Target, the 3-phenylpropionate/cinnamic acid dioxygenase ferredoxin subunit of Advenella kashmirensis (possibly a single domain): MLFACIVLPIHAAPLHIQNDVSACAAIQARAVSTQADLVLADIAIDSHKPVGDCGCLSALIQYHSEVSVGGSPQVLQSGLLAVKHSEEKRLVLATEPGLIADSPVSLRFSCAPPL

Starting design, a 94-residue minibinder: SIKELERQYEKYKNSGDKETAELFKFAIKQIRVQGKKISDKEAKLIIFLIILGKKAGMSEREAKQYIVQLIQPDSDDKEAYLAVAQSLLRKLRQ

The predicted pose of the binder on its target:
Amino acid sequence: MLFACIVLPIHAAPLHIQNDVSACAAIQARAVSTQADLVLADIAIDSHKPVGDCGCLSALIQYHSEVSVGGSPQVLQSGLLAVKHSEEKRLVLATEPGLIADSPVSLRFSCAPPL
Amino acid sequence: SIKELERQYEKYKNSGDKETAELFKFAIKQIRVQGKKISDKEAKLIIFLIILGKKAGMSEREAKQYIVQLIQPDSDDKEAYLAVAQSLLRKLRQ
């Protein structure tokens, strides 16, 4: 008798986007990959009005990539990007793949802080 | 351009400063893999911030994270480059 080997689906680490400026720009994940020791996210930004209309002080937004470690969020990488028009961007989620492993990653976007 | 970063890599490698040399090697690799075109001014900014960060005692992991922040904006995002540079300079003065 042959039991079908039920291979549990191996979940790729999901990328959860938290977009505080969604009224101005939609942000969607396209792919996650590893290249040259970086974990990268390809994202699509669909800008339909300036982020200043969402309370930003400039065209800059910030992102934070986070994983949960022991129930606490740990920021793996942050950065600034300008949102001026619709485009695709490649963002760094982590500088070492081992920091993510198979953990879910949260990618948060918000207005950049004042300089 | 990237040539100035390569010169800094060789300088620190030859002087035996392996940690600083590895940061320049990391920056060069990320610029090439991500297909970034950097100006001479942008290269000098990256060099300056790597050297300043090492003098301020940044760990290798922290320094790599800042290098990524400097390289990640496209050349057309000069406001983002300046904002990252100002944020890093402010943090390094603490």

The site consists mainly of strands. Binder helix 2 lies against target Q35, A36 and L38, helix 4 meets target Y63, L76 to S78, L91 and V92, and helix 5 reaches target L80 and L115. Target K89 and E96 provide salt bridges. All structures and binding outcomes here come from computation, and none has been measured. Each candidate introduces mutations into the running best binder, initially the starting design.

## Candidate 1

With Q30K and Q65E, predicted binding is about the same, and neither is kept. K30 retains contact with target L38 and adds target V92. E65 loses the hydrogen bond to the target L76 backbone but keeps its own backbone bond to target Q77. The salt bridge from binder R61 to target E96 also disappears, without net cost.

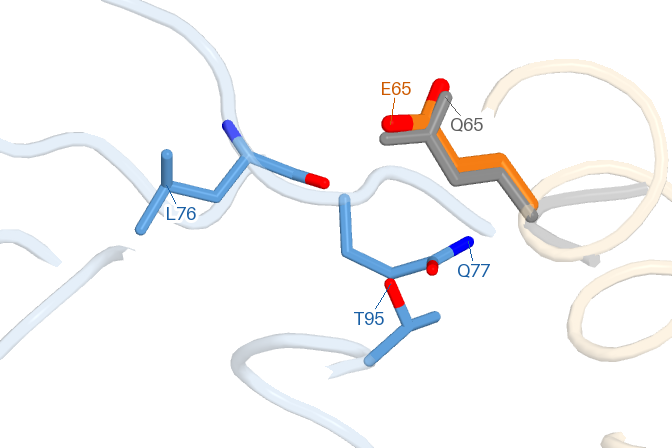
Q65E beside target L76, Q77 and T95, with the old side chain gray, the new one orange and target residues blue. These views use one predicted model apiece and draw its polar contacts as dashes; only those that persist from model to model count as bonds in the text.

## Candidate 2

R90S leaves predicted binding essentially unchanged and is not adopted. Binder R90, on helix 5, only grazes target L115, and serine makes no lasting contact, so there is apparently little to lose.

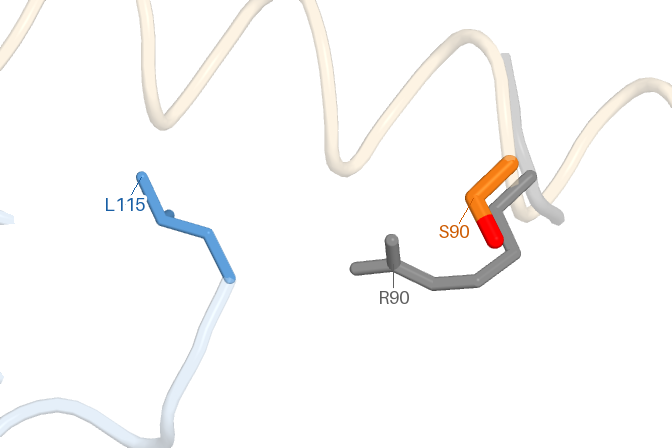
Binder R90S near target L115.

## Candidate 3

The Q34R variant is predicted to bind far worse. Q34, on helix 2, lightly brushes target L38 and V92, whereas the variant cannot be placed reliably on the target. A long, charged side chain may be hard to accommodate beside these hydrophobic residues.

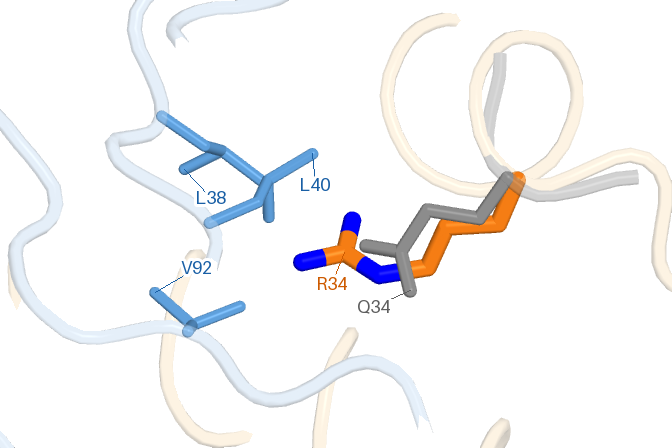
Q34R laid onto the earlier design's pose, with target L38, L40 and V92.

## Candidate 4

Combining F26Y and V33I gives a design predicted to bind worse. F26 rests against target L38, but Y26 only skims target T95. I33 keeps valine's contact with target A36 and loses target Q35. The added hydroxyl or the extra bulk could unsettle helix 2, though their effects are not separated.

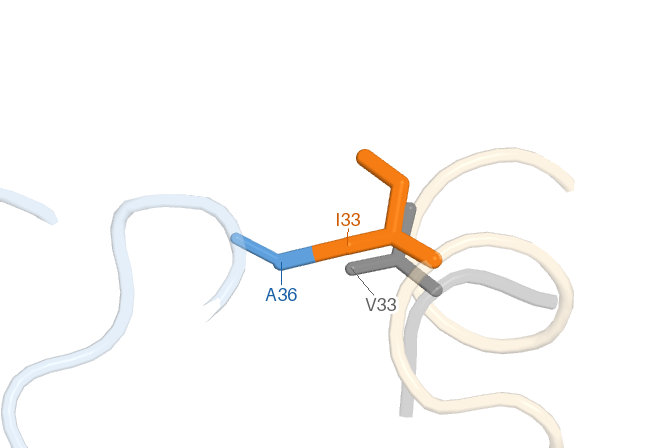
V33I beside target A36, with the old binder laid onto the new pose.

## Candidate 5

R61E with Q65L is predicted to bind far worse. In the running best, R61 pairs with target E96, and Q65 hydrogen-bonds to target L76 and Q77. No dependable arrangement emerges for the variant. Repulsion between E61 and target E96 is plausible, as is a cost from removing the polar group at binder position 65.

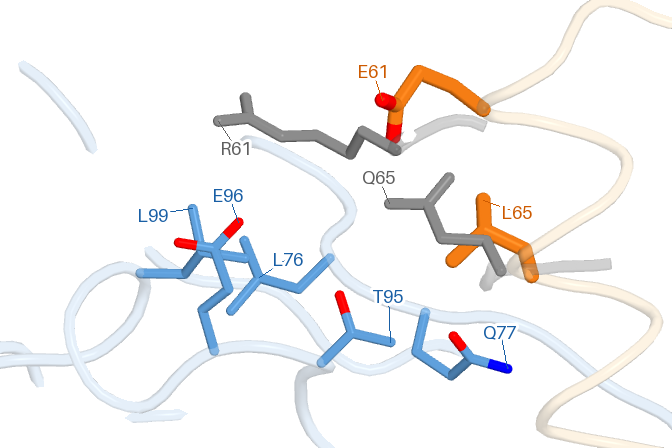
Q65L and R61E with target L76, Q77 and E96.

## Candidate 6

V68A and Q69E make little difference to predicted binding and are set aside. Alanine loosens valine's contacts with target Q77 and V92, while E69 stays against target S78. New hydrogen bonds from binder V33 and Q72 to target R90, and a salt bridge from binder D77 to target K84, may compensate.

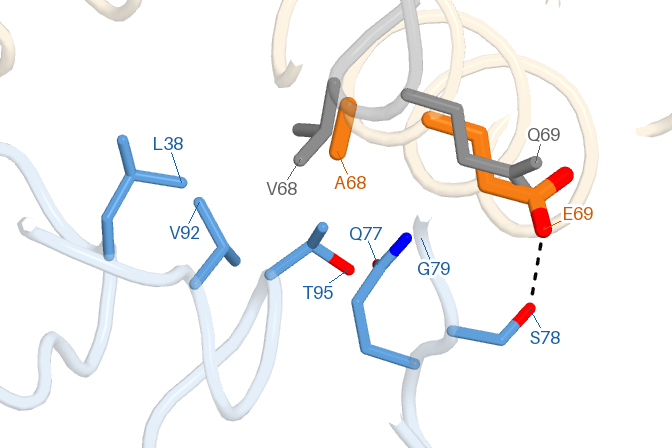
V68A and Q69E with target Q77, S78 and V92.

## Candidate 7

A binder carrying F26Q and V68P is predicted to bind worse. Q26 gives up the hydrophobic contact with target L38. P68 still meets target Q77 and V92, but proline may distort helix 4, where Q65 loses its bond to target L76 and Q72 leaves target L91. Either mutation could be responsible.

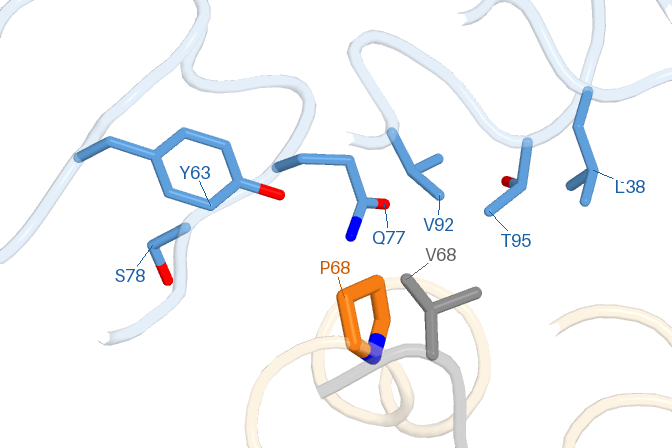
V68P among target Y63, Q77 and V92.

## Candidate 8

With R61E and A80K, the design is predicted to bind far worse. Its placement is uncertain, so new contacts cannot be assigned. R61E reverses the charge facing target E96, and A80K puts a long, charged residue where alanine just reaches target L60 and L80. R61E is shared with candidate 5, which makes it suspect without isolating it.

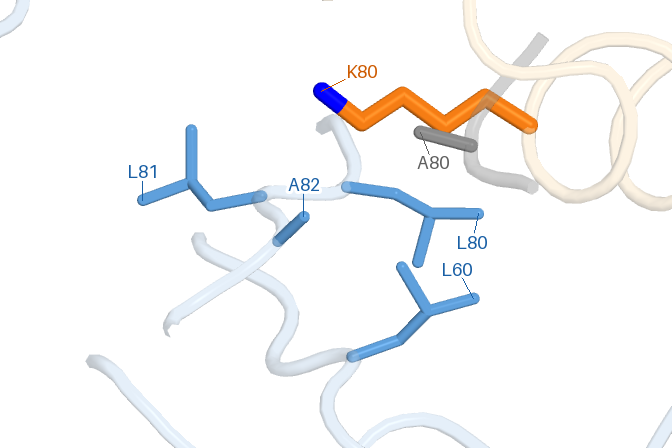
A80K with target L60, L80 and A82.

## Candidate 9

K29N plus Q34T is predicted to bind better and becomes the running best. Both shorter side chains withdraw: N29 has only faint contact with target A36, and T34 loses the marginal contacts with target L38 and V92. Binder Q69 gains a hydrogen bond to the target S78 backbone, while binder V84 leaves target L80. The binder may settle differently, but the contacts do not clearly explain the gain.

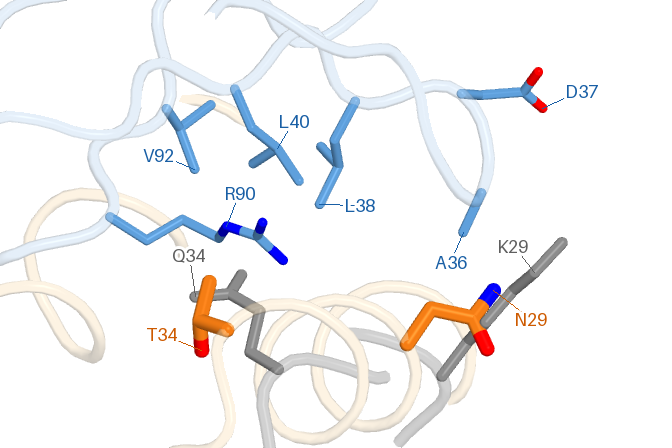
K29N and Q34T with target A36, L38, R90 and V92.

## Candidate 10

F26L yields a design predicted to bind better, and it is carried forward. Leucine contacts target L38 and T95, as phenylalanine does in candidate 9. Nearby, binder Q30 gains target V92 and binder T34 gains target R90, suggesting that a smaller hydrophobic residue seats helix 2 better. Binder K64 replaces R61 as the partner of target E96, although Q72 loses its bond to target V92 and A83 eases away from target L115.

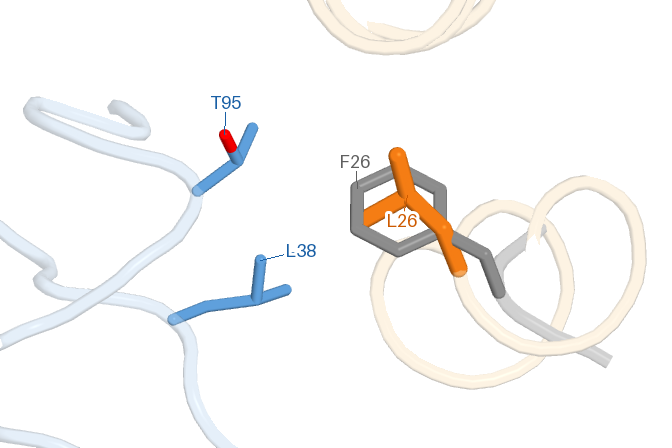
F26L with target L38 and T95.

## Candidate 11

The pair V33A and V68A is predicted to bind worse. A33 trades target L40 for Q35, and A68 keeps target V92 but loses Q77. Binder L26 and N29 also lose their packing, so trimming both valines may leave too little support for helix 2.

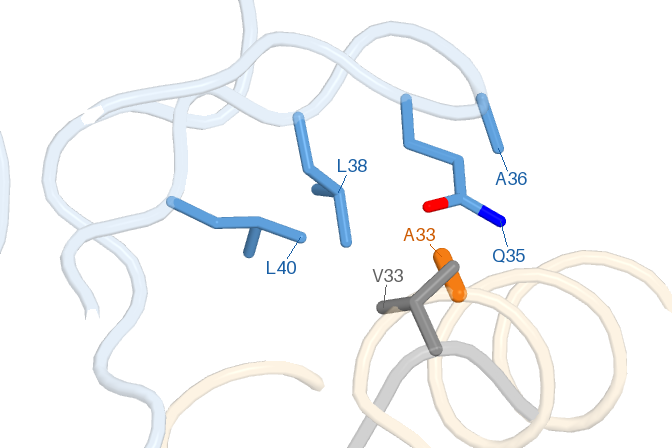
V33A with target Q35, A36, L38 and L40.

## Candidate 12

With Q30F alone, the binder is predicted to bind worse. The ring adds target L38 to glutamine's contact with target V92, but binder L26 loses target T95 and binder V33 loses target L40. The aromatic group seems to gain contact at its neighbors' expense.

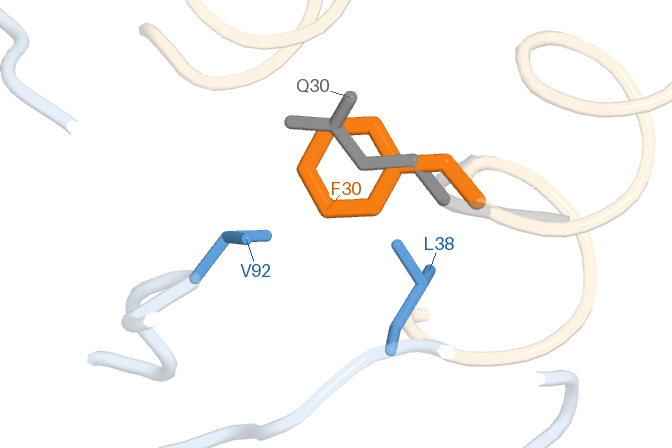
Q30F with target L38 and V92.

## Candidate 13

L26S is predicted to bind worse. Small, polar serine no longer reaches target L38 or T95, and the packing that binder Q30 and T34 gain in candidate 10 disappears. This single mutation supports the inference that binder position 26 needs a hydrophobic side chain.

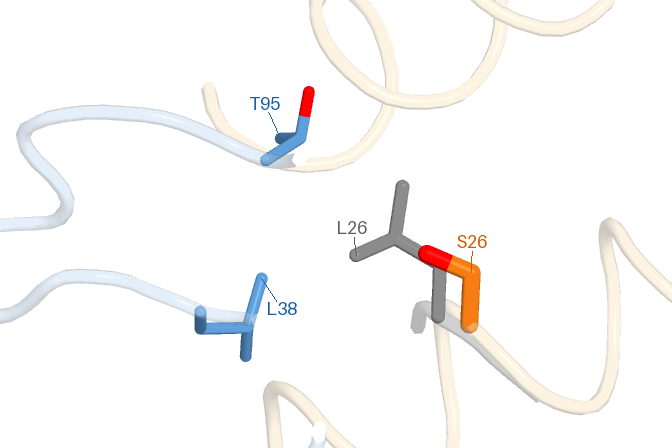
L26S with target L38 and T95.

## Candidate 14

S59P and A83L together are predicted to bind better, and both enter the running best. On helix 5, leucine fits against target L80 and L115, which alanine scarcely reaches, and binder A80 also settles onto target L80. Better hydrophobic burial is a likely reason. Binder position 59 has no persistent target contact before or after, but proline could contribute by stiffening its loop.

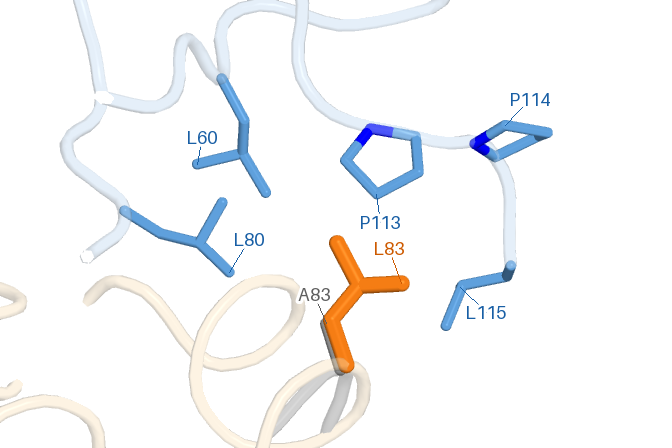
A83L with target L60, L80 and L115.

## Candidate 15

Introducing Q30Y and V33I produces a binder predicted to bind worse. Y30 adds target L38 while keeping V92, much like F30. I33 retains target Q35 but loses target L40 and its backbone hydrogen bond to target R90, from which binder T34 and Q72 also disengage. Crowding along helix 2 would fit this result and candidates 4 and 12.

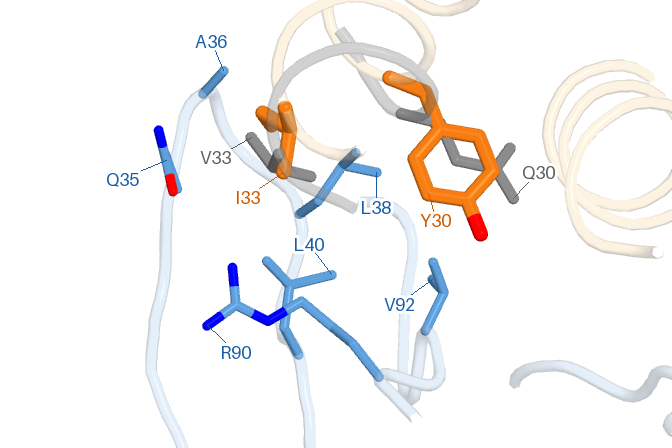
V33I and Q30Y with target Q35, L38, L40, R90 and V92.

## Candidate 16

After I31A and V33A, predicted binding is about level, so the running best stands. Binder position 31 has no stable target contact in either form. A33 loses target L40 but keeps target Q35 and the backbone bond to target R90, while binder Q72 loses hydrogen bonds and some packing. The contrast with candidate 11 suggests that A33 may be tolerated when V68 remains, though the backgrounds differ.

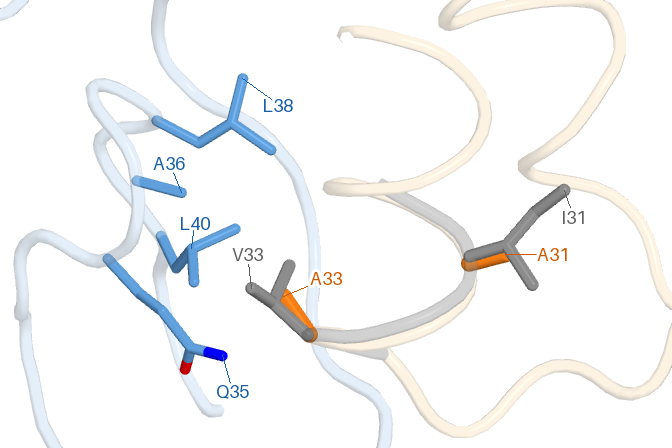
V33A and I31A with target Q35, A36, L38 and L40.

## Candidate 17

Q65K with D74E is predicted to bind about as well as the running best and is not retained. K65 keeps its backbone bond to target Q77 but loses its packing there and the bond to target L76. E74 preserves the salt bridge to target K89 and no longer sits close to the like-charged target E87. These effects may cancel.

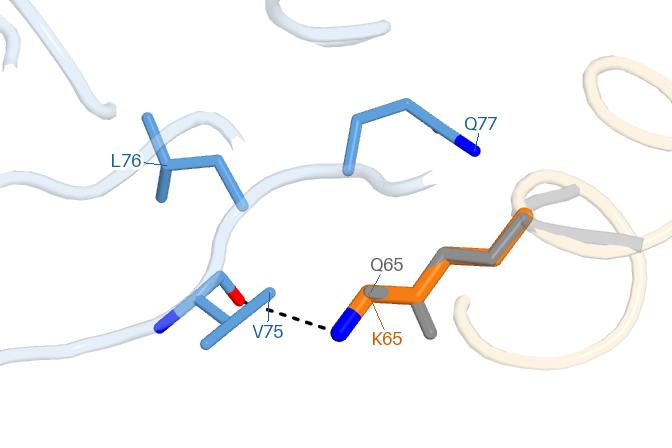
Q65K with target V75, L76 and Q77.

## Final design and target preferences

The overall best is candidate 14, carrying F26L, K29N, Q34T, S59P and A83L: SIKELERQYEKYKNSGDKETAELFKLAINQIRVTGKKISDKEAKLIIFLIILGKKAGMPEREAKQYIVQLIQPDSDDKEAYLLVAQSLLRKLRQ

It is predicted to bind far better than the starting design, and its interface is modelled with confidence.

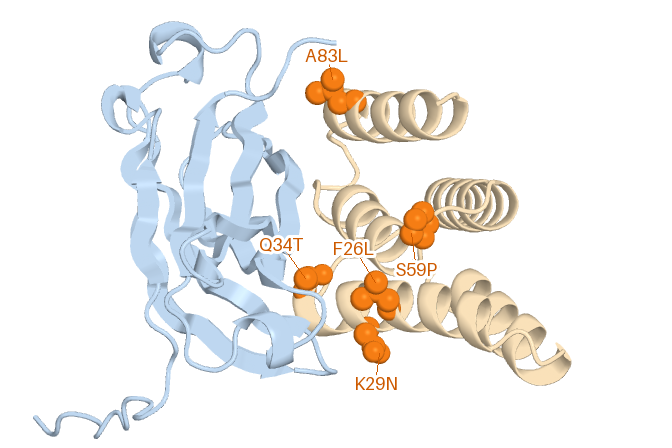
The final complex, with the target pale blue, the binder pale orange and side chains that differ from the start as orange spheres.

On helix 2, the predictions favor moderately sized side chains. Leucine at 26, against target L38 and T95, is the only improvement isolated by a single mutation. Glutamine at 30, valine at 33 and threonine at 34 fit against target V92, L40 and R90, respectively, although T34 is tested only together with N29. On helix 5, they favor leucine at 83, introduced with P59, and a small alanine at 80 to cover target L60, L80 and L115.

Helix 4 keeps its starting residues. V68 lies against target Q77 and V92, and Q65, Q69 and the unvaried Q72 supply hydrogen bonds, with charged replacements at 65 and 69 tolerated in the pairs tried. Binder K64, D74 and D77 complement target E96, K89 and K84, respectively.

The predictions disfavor serine at binder position 26, phenylalanine at 30 and especially arginine at 34. Paired mutations also argue, less conclusively, against tyrosine or glutamine at 26, tyrosine at 30, isoleucine at 33, glutamate at 61, leucine at 65, proline at 68, lysine at 80, and shortening V33 and V68 together.